Client: The target is a DUF2147 domain-containing protein from Bacteroidota.

Target sequence: MVHKVFFICFLIGSVMQGYGQDDRVLGLWKTIDDNTGEAKSIVEIYTQNDKVYGKIVAILNPDDRDKTCIYCEGDEKGQPLIGLDIIKNMQWDDDRYEDGTIFDPEKGKTYNAKLWVDEQDADVLKVRGYIAFLFRTQEWQRHK

Starting binder: QEDEDVEELLEILENAPNPNALKEAVQDKFSFMFGPIKIQVEGADDDDDDISPEELQEKLMEYLKKYEEENQ

Predicted starting complex, target first:
């Protein structure tokens, strides 16, 4: 009996890693300018079709609030930046979300992305963008 | 996405006159809505150190050579 219970608990843990999630990523996050430490926008991270997305819900500089996505493609081209999904198709894998993308509407560039809540501070979201093997990681702050 | 990144990096490498210009061009590609800063290398998962221009050049040339060999 003890052996079977131990084995079942171990198997449950293993199965959840392949299809797991970390709901702590969900909610509102302030994007932070790494140079100034100032918040630039608020992004809502949410689930759709079992994947994680992020949309701009506020732009903190009043001069930028009416900006549109001139570099977007398809139906998003020319639409307001507020409401734009900049994080798409993120999937949980072991200890972070990955296999999705983050889009920079100012440059018109899409990056392969990884996304996870900081191991030591649940109010910090790590957002990593790649160009091939090169990457840069930013820290967003939970918007309470 | 990797093929597009490789084409972009090859163009930058071919057009940069020196390692400092190379690093600046790569940094410009990372200046997405969060602002510019450190470039880091996949492999160690250590996010602390910004790569030097010379090390960037070496790693980029090594990466592109390996990519070319694997896609022949």
């Amino acid at each position: 009996m003890v052996h079977k219970v131990f084995f079942i608990c171990f198997l449950i843990g293993s199965v959840m890693q392949g299809y797991g999630q970390d709901d702590r990523v969900l909610g509102l996050w302030k994007t932070i300018d790494d140079n100034t430490g100032e918040a630039k926008s608020i992004v809502e991270i949410y689930t759709q079709n079992d994947k994680v997305y992020g949309k701009i819900v506020a732009i903190l500089n009043p001069d930028d609030r009416d900006k549109t996505c001139i570099y977007c493609e398809g139906d998003e081209k020319g639409q307001p930046l507020i409401g734009l999904d900049i994080i798409k198709n993120m999937q949980w894998d072991d200890d972070r979300y990955e296999d999705g993308t983050i889009f920079d509407p100012e440059k018109g560039k899409t990056y392969n992305a990884k996304l996870w809540v900081d191991e030591q501070d649940a109010d910090v979201l790590k957002v990593r963008g790649y160009i091939a093997f090169l990457f840069r990681t930013q820290e967003w702050q939970r918007h309470k | 996405q990797e093929d597009e990144d490789v084409e972009e990096l090859l163009e930058i490498l071919e057009n940069a006159p020196n390692p400092n210009a190379l690093k600046e061009a790569v940094q410009d590609k990372f200046s997405f809505m969060f602002g510019p800063i450190k470039i880091q290398v996949e492999g160690a998962d250590d996010d602390d150190d910004d790569i030097s221009p010379e090390e960037l050049q070496e790693k980029l040339m090594e990466y592109l050579k390996k990519y070319e060999e694997e896609n022949q």

Consultant: Every structure and outcome here comes from a model that predicts and scores the interface, with no confirmation by experiment.

Client: What does G35E do in the binder's loop?

Consultant: Computed binding goes down. Gly35 makes a backbone hydrogen bond to target Arg136, whereas glutamate only grazes that residue, Asp34 and Asn35. A side chain may hinder the backbone shape needed here. The starting binder remains the template.

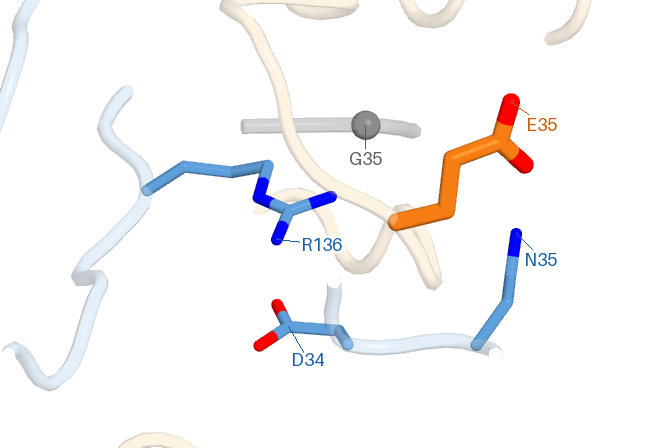
G35E beside target Asp34, Asn35 and Arg136, with the old residue gray, the new orange and the target blue. Dashes in these pictures mark polar contacts in a single prediction; only those that persist from model to model count as bonds in the text.

Client: What about L9M in helix 1, F30I in the loop and Y63L in helix 3?

Consultant: This design is strongly disfavored by the calculation and cannot be placed reliably. The original side chains together cover the target's largely hydrophobic stretch from Tyr130 to Arg136, but no single change can be blamed.

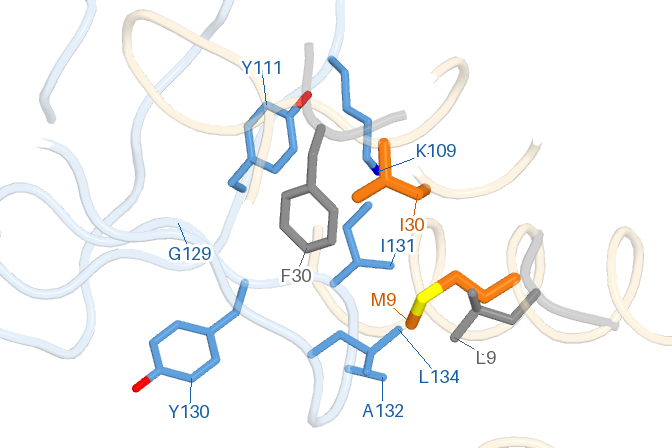
F30I and L9M laid onto the template's pose, near target Tyr130, Ile131 and Leu134.

Client: And P36G alone, in the loop?

Consultant: It is more likely to bind, by the model, and becomes the template. Both residues merely brush the target near Arg136, and binder Asp47 loses its salt bridge to target Arg128, so the contacts don't explain the gain.

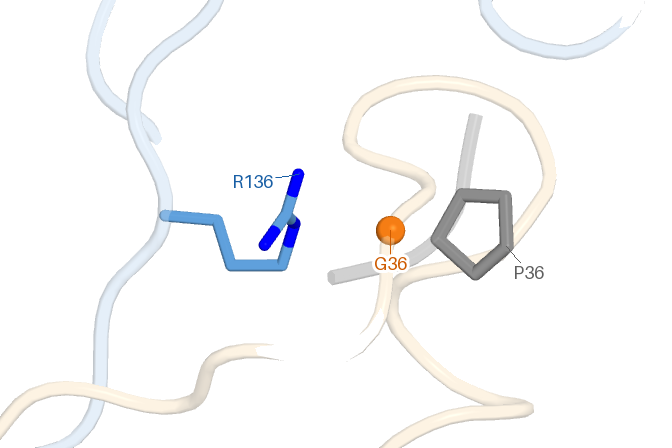
P36G near target Arg136, with the old binder laid onto the new pose.

Client: How do Q1V, D5M and E8K fare at the N-terminal end?

Consultant: The modelled interface deteriorates sharply, leaving no dependable placement. In the template, Gln1 hydrogen-bonds to the backbone of target Thr110, while Asp5 and Glu8 form salt bridges with target Lys109. Removing both acids and adding a lysine plausibly turns attraction into repulsion.

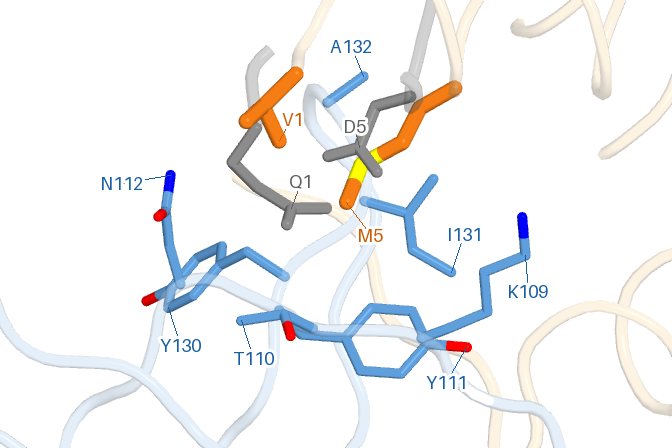
D5M and Q1V with target Lys109, Thr110, Ile131 and Ala132.

Client: What about F34W, K38M and E42D in the loop?

Consultant: The design is inferior by the score. Phe34 nestles among target residues including Ile102, Tyr111 and Val127; tryptophan lies against target Asp33 and Lys40 instead, perhaps being too bulky. The shorter Asp42 loses Glu42's salt bridge to target Lys114 and hydrogen bonds to Tyr130 and Phe133. Met38 does gain a backbone hydrogen bond to target Arg136.

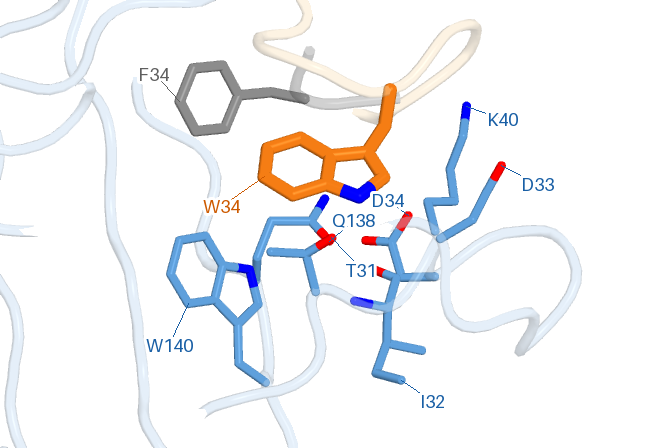
F34W near target Asp33, Lys40 and Gln138, with the old binder laid onto the new pose.

Client: Suppose we combine D5E, F32L and Y63R?

Consultant: Computed binding falls. Glu5 keeps the charge but loses the salt bridge to target Lys109, suggesting that geometry matters too. In the loop, Leu32 trades packing against target Lys40 and Asp104 for a backbone hydrogen bond to Asp104. Arg63 retains target Phe133 but lets go of Ala132.

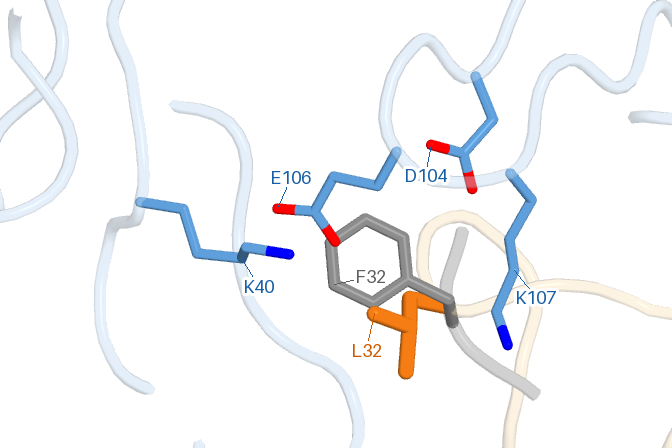
F32L with target Lys40, Asp104, Glu106 and Lys107.

Client: And the loop changes F32N, V41L and E42F?

Consultant: The calculation disfavors them. Of Phe32's target partners, Asn32 keeps only Lys107, and binder position 41 moves from target Phe133 to Leu134. Phe42 still rests on target Phe135 but cannot supply glutamate's polar links to Lys114 and Tyr130.

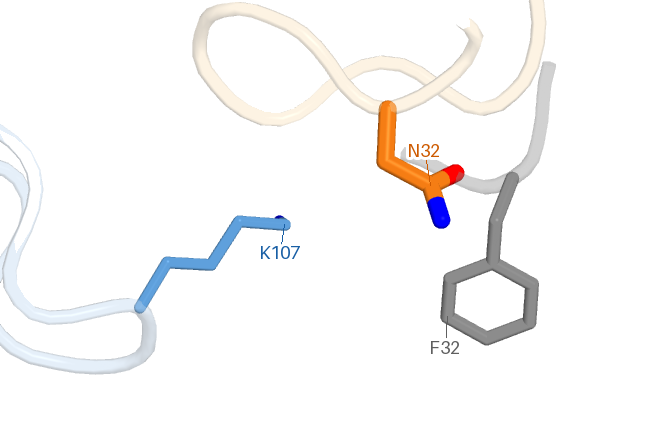
F32N beside target Lys107, with the old binder laid onto the new pose.

Client: What does F30A do by itself?

Consultant: The design is less likely to bind, by the model. Phe30 lies against target Tyr111, Tyr130, Ile131, Leu134, Phe135 and Arg136, a surface alanine hardly reaches. This isolated change suggests that filling the patch with a large nonpolar side chain matters.

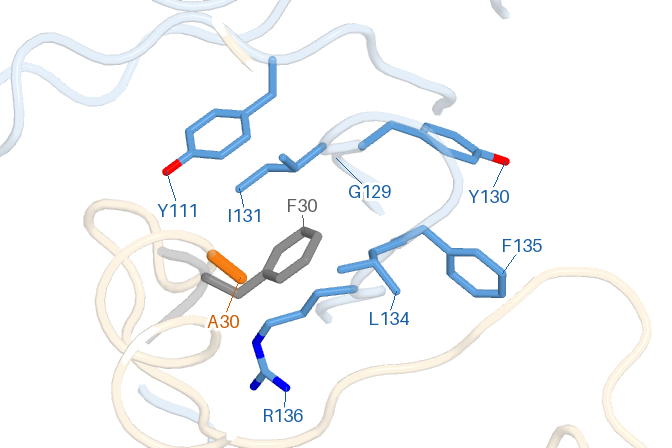
F30A among target Tyr111, Tyr130, Ile131, Leu134, Phe135 and Arg136.

Client: How about F30M, F32N and F34E together?

Consultant: Computed binding drops steeply, and the model finds no convincing arrangement. The loop loses these aromatic rings at once, and a charge probably suits Phe34's largely hydrophobic site poorly, though the effects cannot be separated.

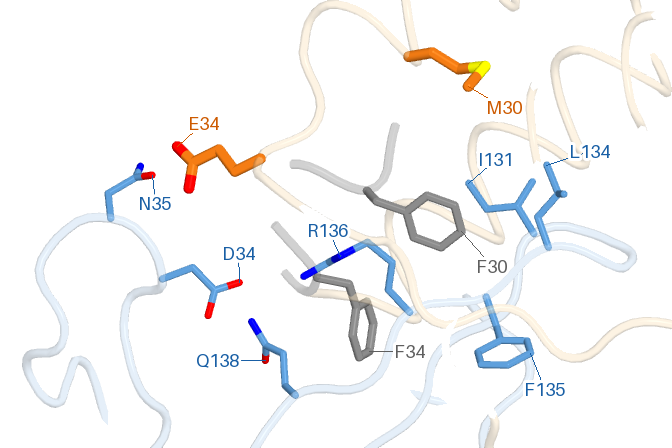
F34E and F30M laid onto the template's pose, near target Ile131, Leu134, Arg136 and Gln138.

Client: What happens with Q1H, D5F and L9Y?

Consultant: The result is far inferior by the score. Phe5 spreads over target Ile131 through Leu134 but forfeits the Lys109 salt bridge. His1 loses target Thr110, and Tyr9 loses leucine's packing on target Ile131. Added hydrophobic contact apparently cannot replace these interactions.

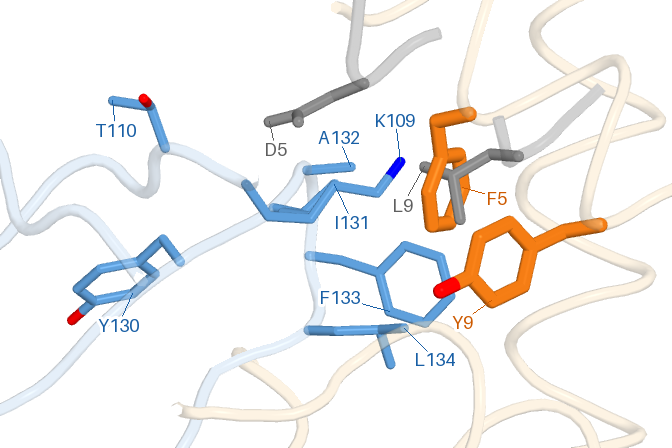
D5F and L9Y with target Lys109, Ile131, Ala132, Phe133 and Leu134.

Client: And F32D and I39V in the loop, with L56A in helix 3?

Consultant: They are heavily disfavored by the calculation, and the binder's position becomes uncertain. Ile39 and Leu56 both contact target Leu134 in the template, so shrinking them may uncover it. Asp32 could also repel target Asp104 and Glu106.

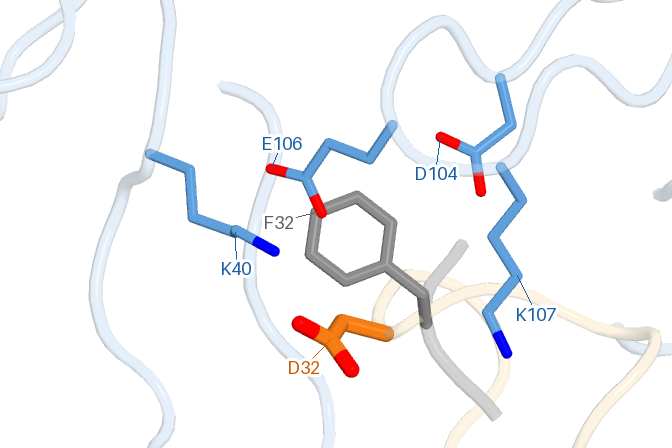
F32D with target Lys40, Asp104, Glu106 and Lys107.

Client: What about I37G and I39L in the loop?

Consultant: The modelled interface improves, making this the template. Position 37 has little contact before or after, and Leu39 sits more loosely on target Leu134 than isoleucine does. The benefit may be indirect: binder Gln27 now packs against and hydrogen-bonds to target Arg136.

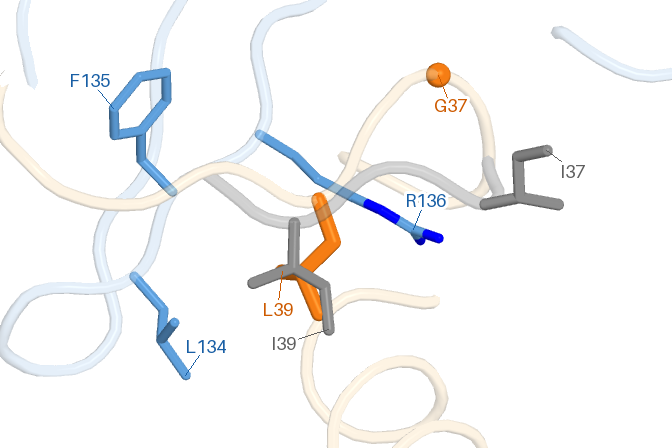
I39L and I37G beside target Leu134, Phe135 and Arg136.

Client: What does F32A alone do?

Consultant: Computed binding goes down. In this template Phe32 rests on target Asp104, Pro105 and Glu106, contacts that alanine gives up. Helix 1 also loosens, with Glu8 losing its salt bridge to target Lys109 and Leu9 its packing on target Ile131.

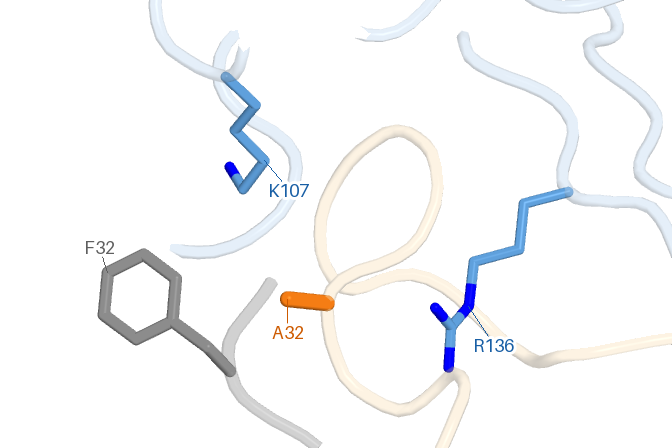
F32A near target Lys107 and Arg136, with the old binder laid onto the new pose.

Client: How about L9M and F30N, with Q27R in helix 2?

Consultant: That design is less likely to bind, by the model, and the binder shifts. Met9 and Arg27 lose their predecessors' hold on target Ile131 and Arg136, respectively. Polar Asn30 leaves the hydrophobic patch and only skims target Asn35.

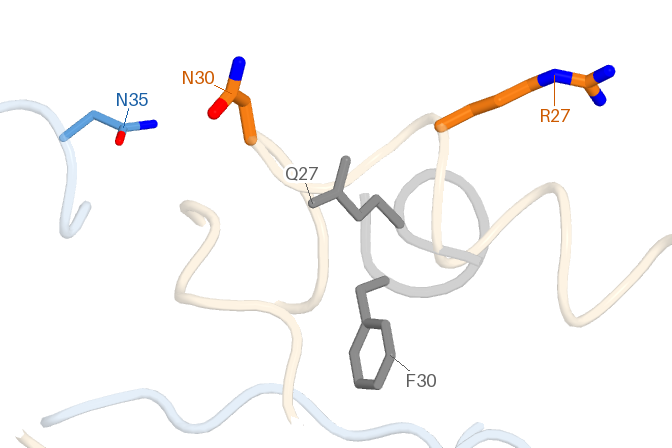
F30N and Q27R with target Asn35, the old binder laid onto the new pose.

Client: And N20D in helix 2, with G36P and A44D in the loop?

Consultant: Computed binding is essentially unchanged, so the template stays. Neither new aspartate holds a target contact. Proline loses Gly36's backbone hydrogen bond to target Asp34 without an evident net cost, so glycine's earlier advantage may depend on context.

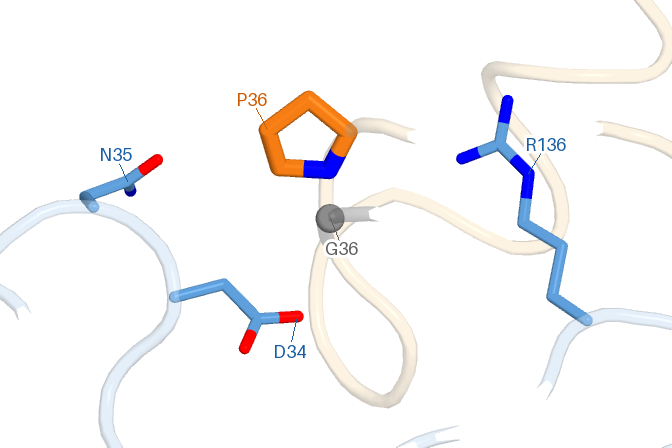
G36P beside target Asp34, Asn35 and Arg136.

Client: What do F30W, M33V and G37E do in the loop?

Consultant: The modelled interface deteriorates. Though larger, Trp30 loses phenylalanine's packing on target Tyr130, Leu134 and Phe135, suggesting that shape matters as well as size. Val33 keeps target Ile102 but lacks methionine's reach to Asp104 and Trp140. Glu37 scarcely meets the target.

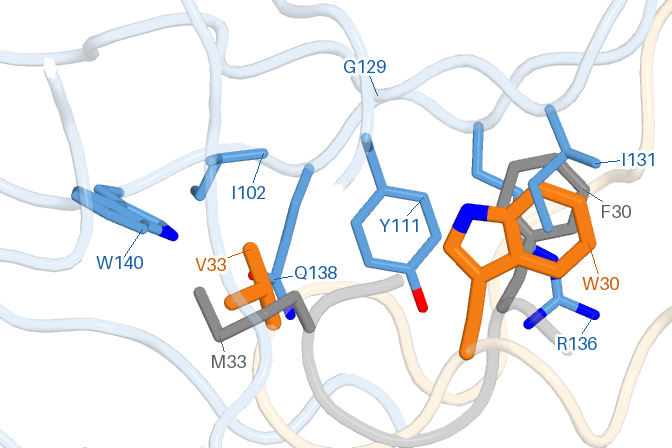
F30W and M33V with target Ile102, Tyr111, Ile131, Arg136 and Trp140.

Client: Suppose F32A comes with M33G?

Consultant: The design is about level by the score, and the template is kept. Both side chains' packing disappears, but Gly33 retains the backbone hydrogen bond to target Gln138. Binder Ser31 gains contacts with target Asp104 and Tyr111, which may compensate.

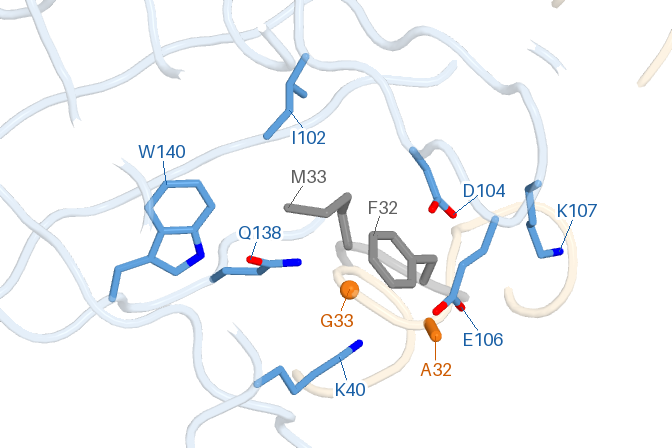
M33G and F32A with target Ile102, Asp104, Gln138 and Trp140.

Client: What about D5G, G37E and L39I?

Consultant: The calculation disfavors this set. Gly5 loses aspartate's salt bridge to target Lys109 and hydrogen bond to the Ala132 backbone, and may destabilize helix 1. Ile39 regains packing on target Leu134 and Glu37 stays peripheral, while binder Gln27 loses target Arg136.

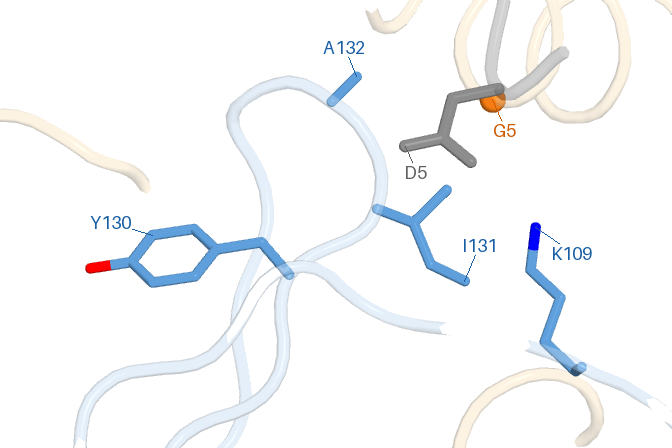
D5G with target Lys109, Tyr130, Ile131 and Ala132.

Client: And K29A in helix 2, with F32A and D47E in the loop?

Consultant: Computed binding goes up, and this becomes the template. Ala29 preserves lysine's backbone hydrogen bond to target Tyr111. Ala32 gives up the ring's packing, and Glu47 just reaches target Phe135. Binder Ser31 switches its hydrogen bond from target Lys107 to Asp104, while binder Asp28 gains a backbone bond to Lys107. Since F32A alone is disfavored, the gain seems to need its companions, though their shares are unknown.

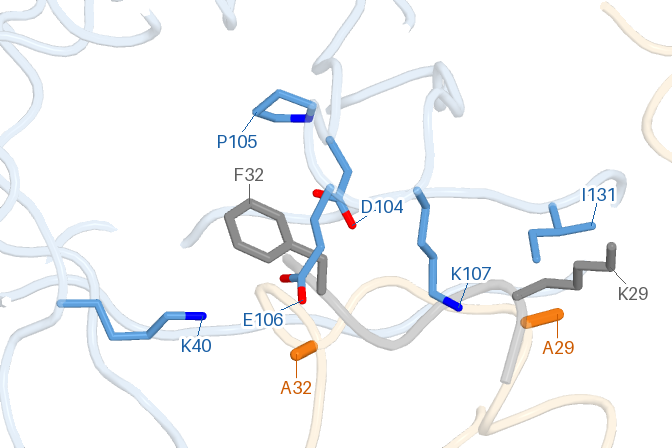
F32A and K29A with target Asp104, Pro105, Glu106, Lys107 and Ile131.

Client: Which design is best overall?

Consultant: That one, which is far superior to the start by the score and has a confidently predicted interface. It carries K29A, F32A, P36G, I37G, I39L and D47E.

Final binder: QEDEDVEELLEILENAPNPNALKEAVQDAFSAMFGGGKLQVEGADDEDDDISPEELQEKLMEYLKKYEEENQ

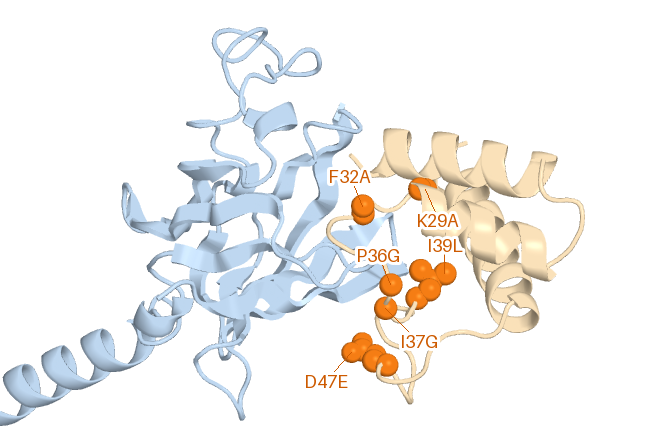
The final complex, with the target pale blue, the binder pale orange and side chains that differ from the start as orange spheres.

Client: What does this target want from a binder?

Consultant: The predictions favor phenylalanine at binder positions 30 and 34, the first against target Tyr130, Ile131 and Leu134, the second against Ile102, Tyr111 and Val127. They favor acids of the original length: Asp5 and Glu8 for target Lys109, and Glu42 for target Lys114 and Tyr130. Binder Leu9, Val41, Leu56 and Tyr63 add hydrophobic cover from target Ile131 to Leu134.

The backbone contributes too. In the final model, binder glycines 35 to 37 hydrogen-bond to target Asp34 and Arg136, while binder Gln40 and Glu42 pair with the backbone of target Phe135 and Phe133. Alanine at binder position 32 is favored only in combination.

The predictions argue against alanine at binder position 30 and glutamate at 35. With less certainty, because the changes come in groups, they also argue against tryptophan or polar residues at 30 and 34, replacing the salt-bridging acids, and trimming the side chains around target Leu134.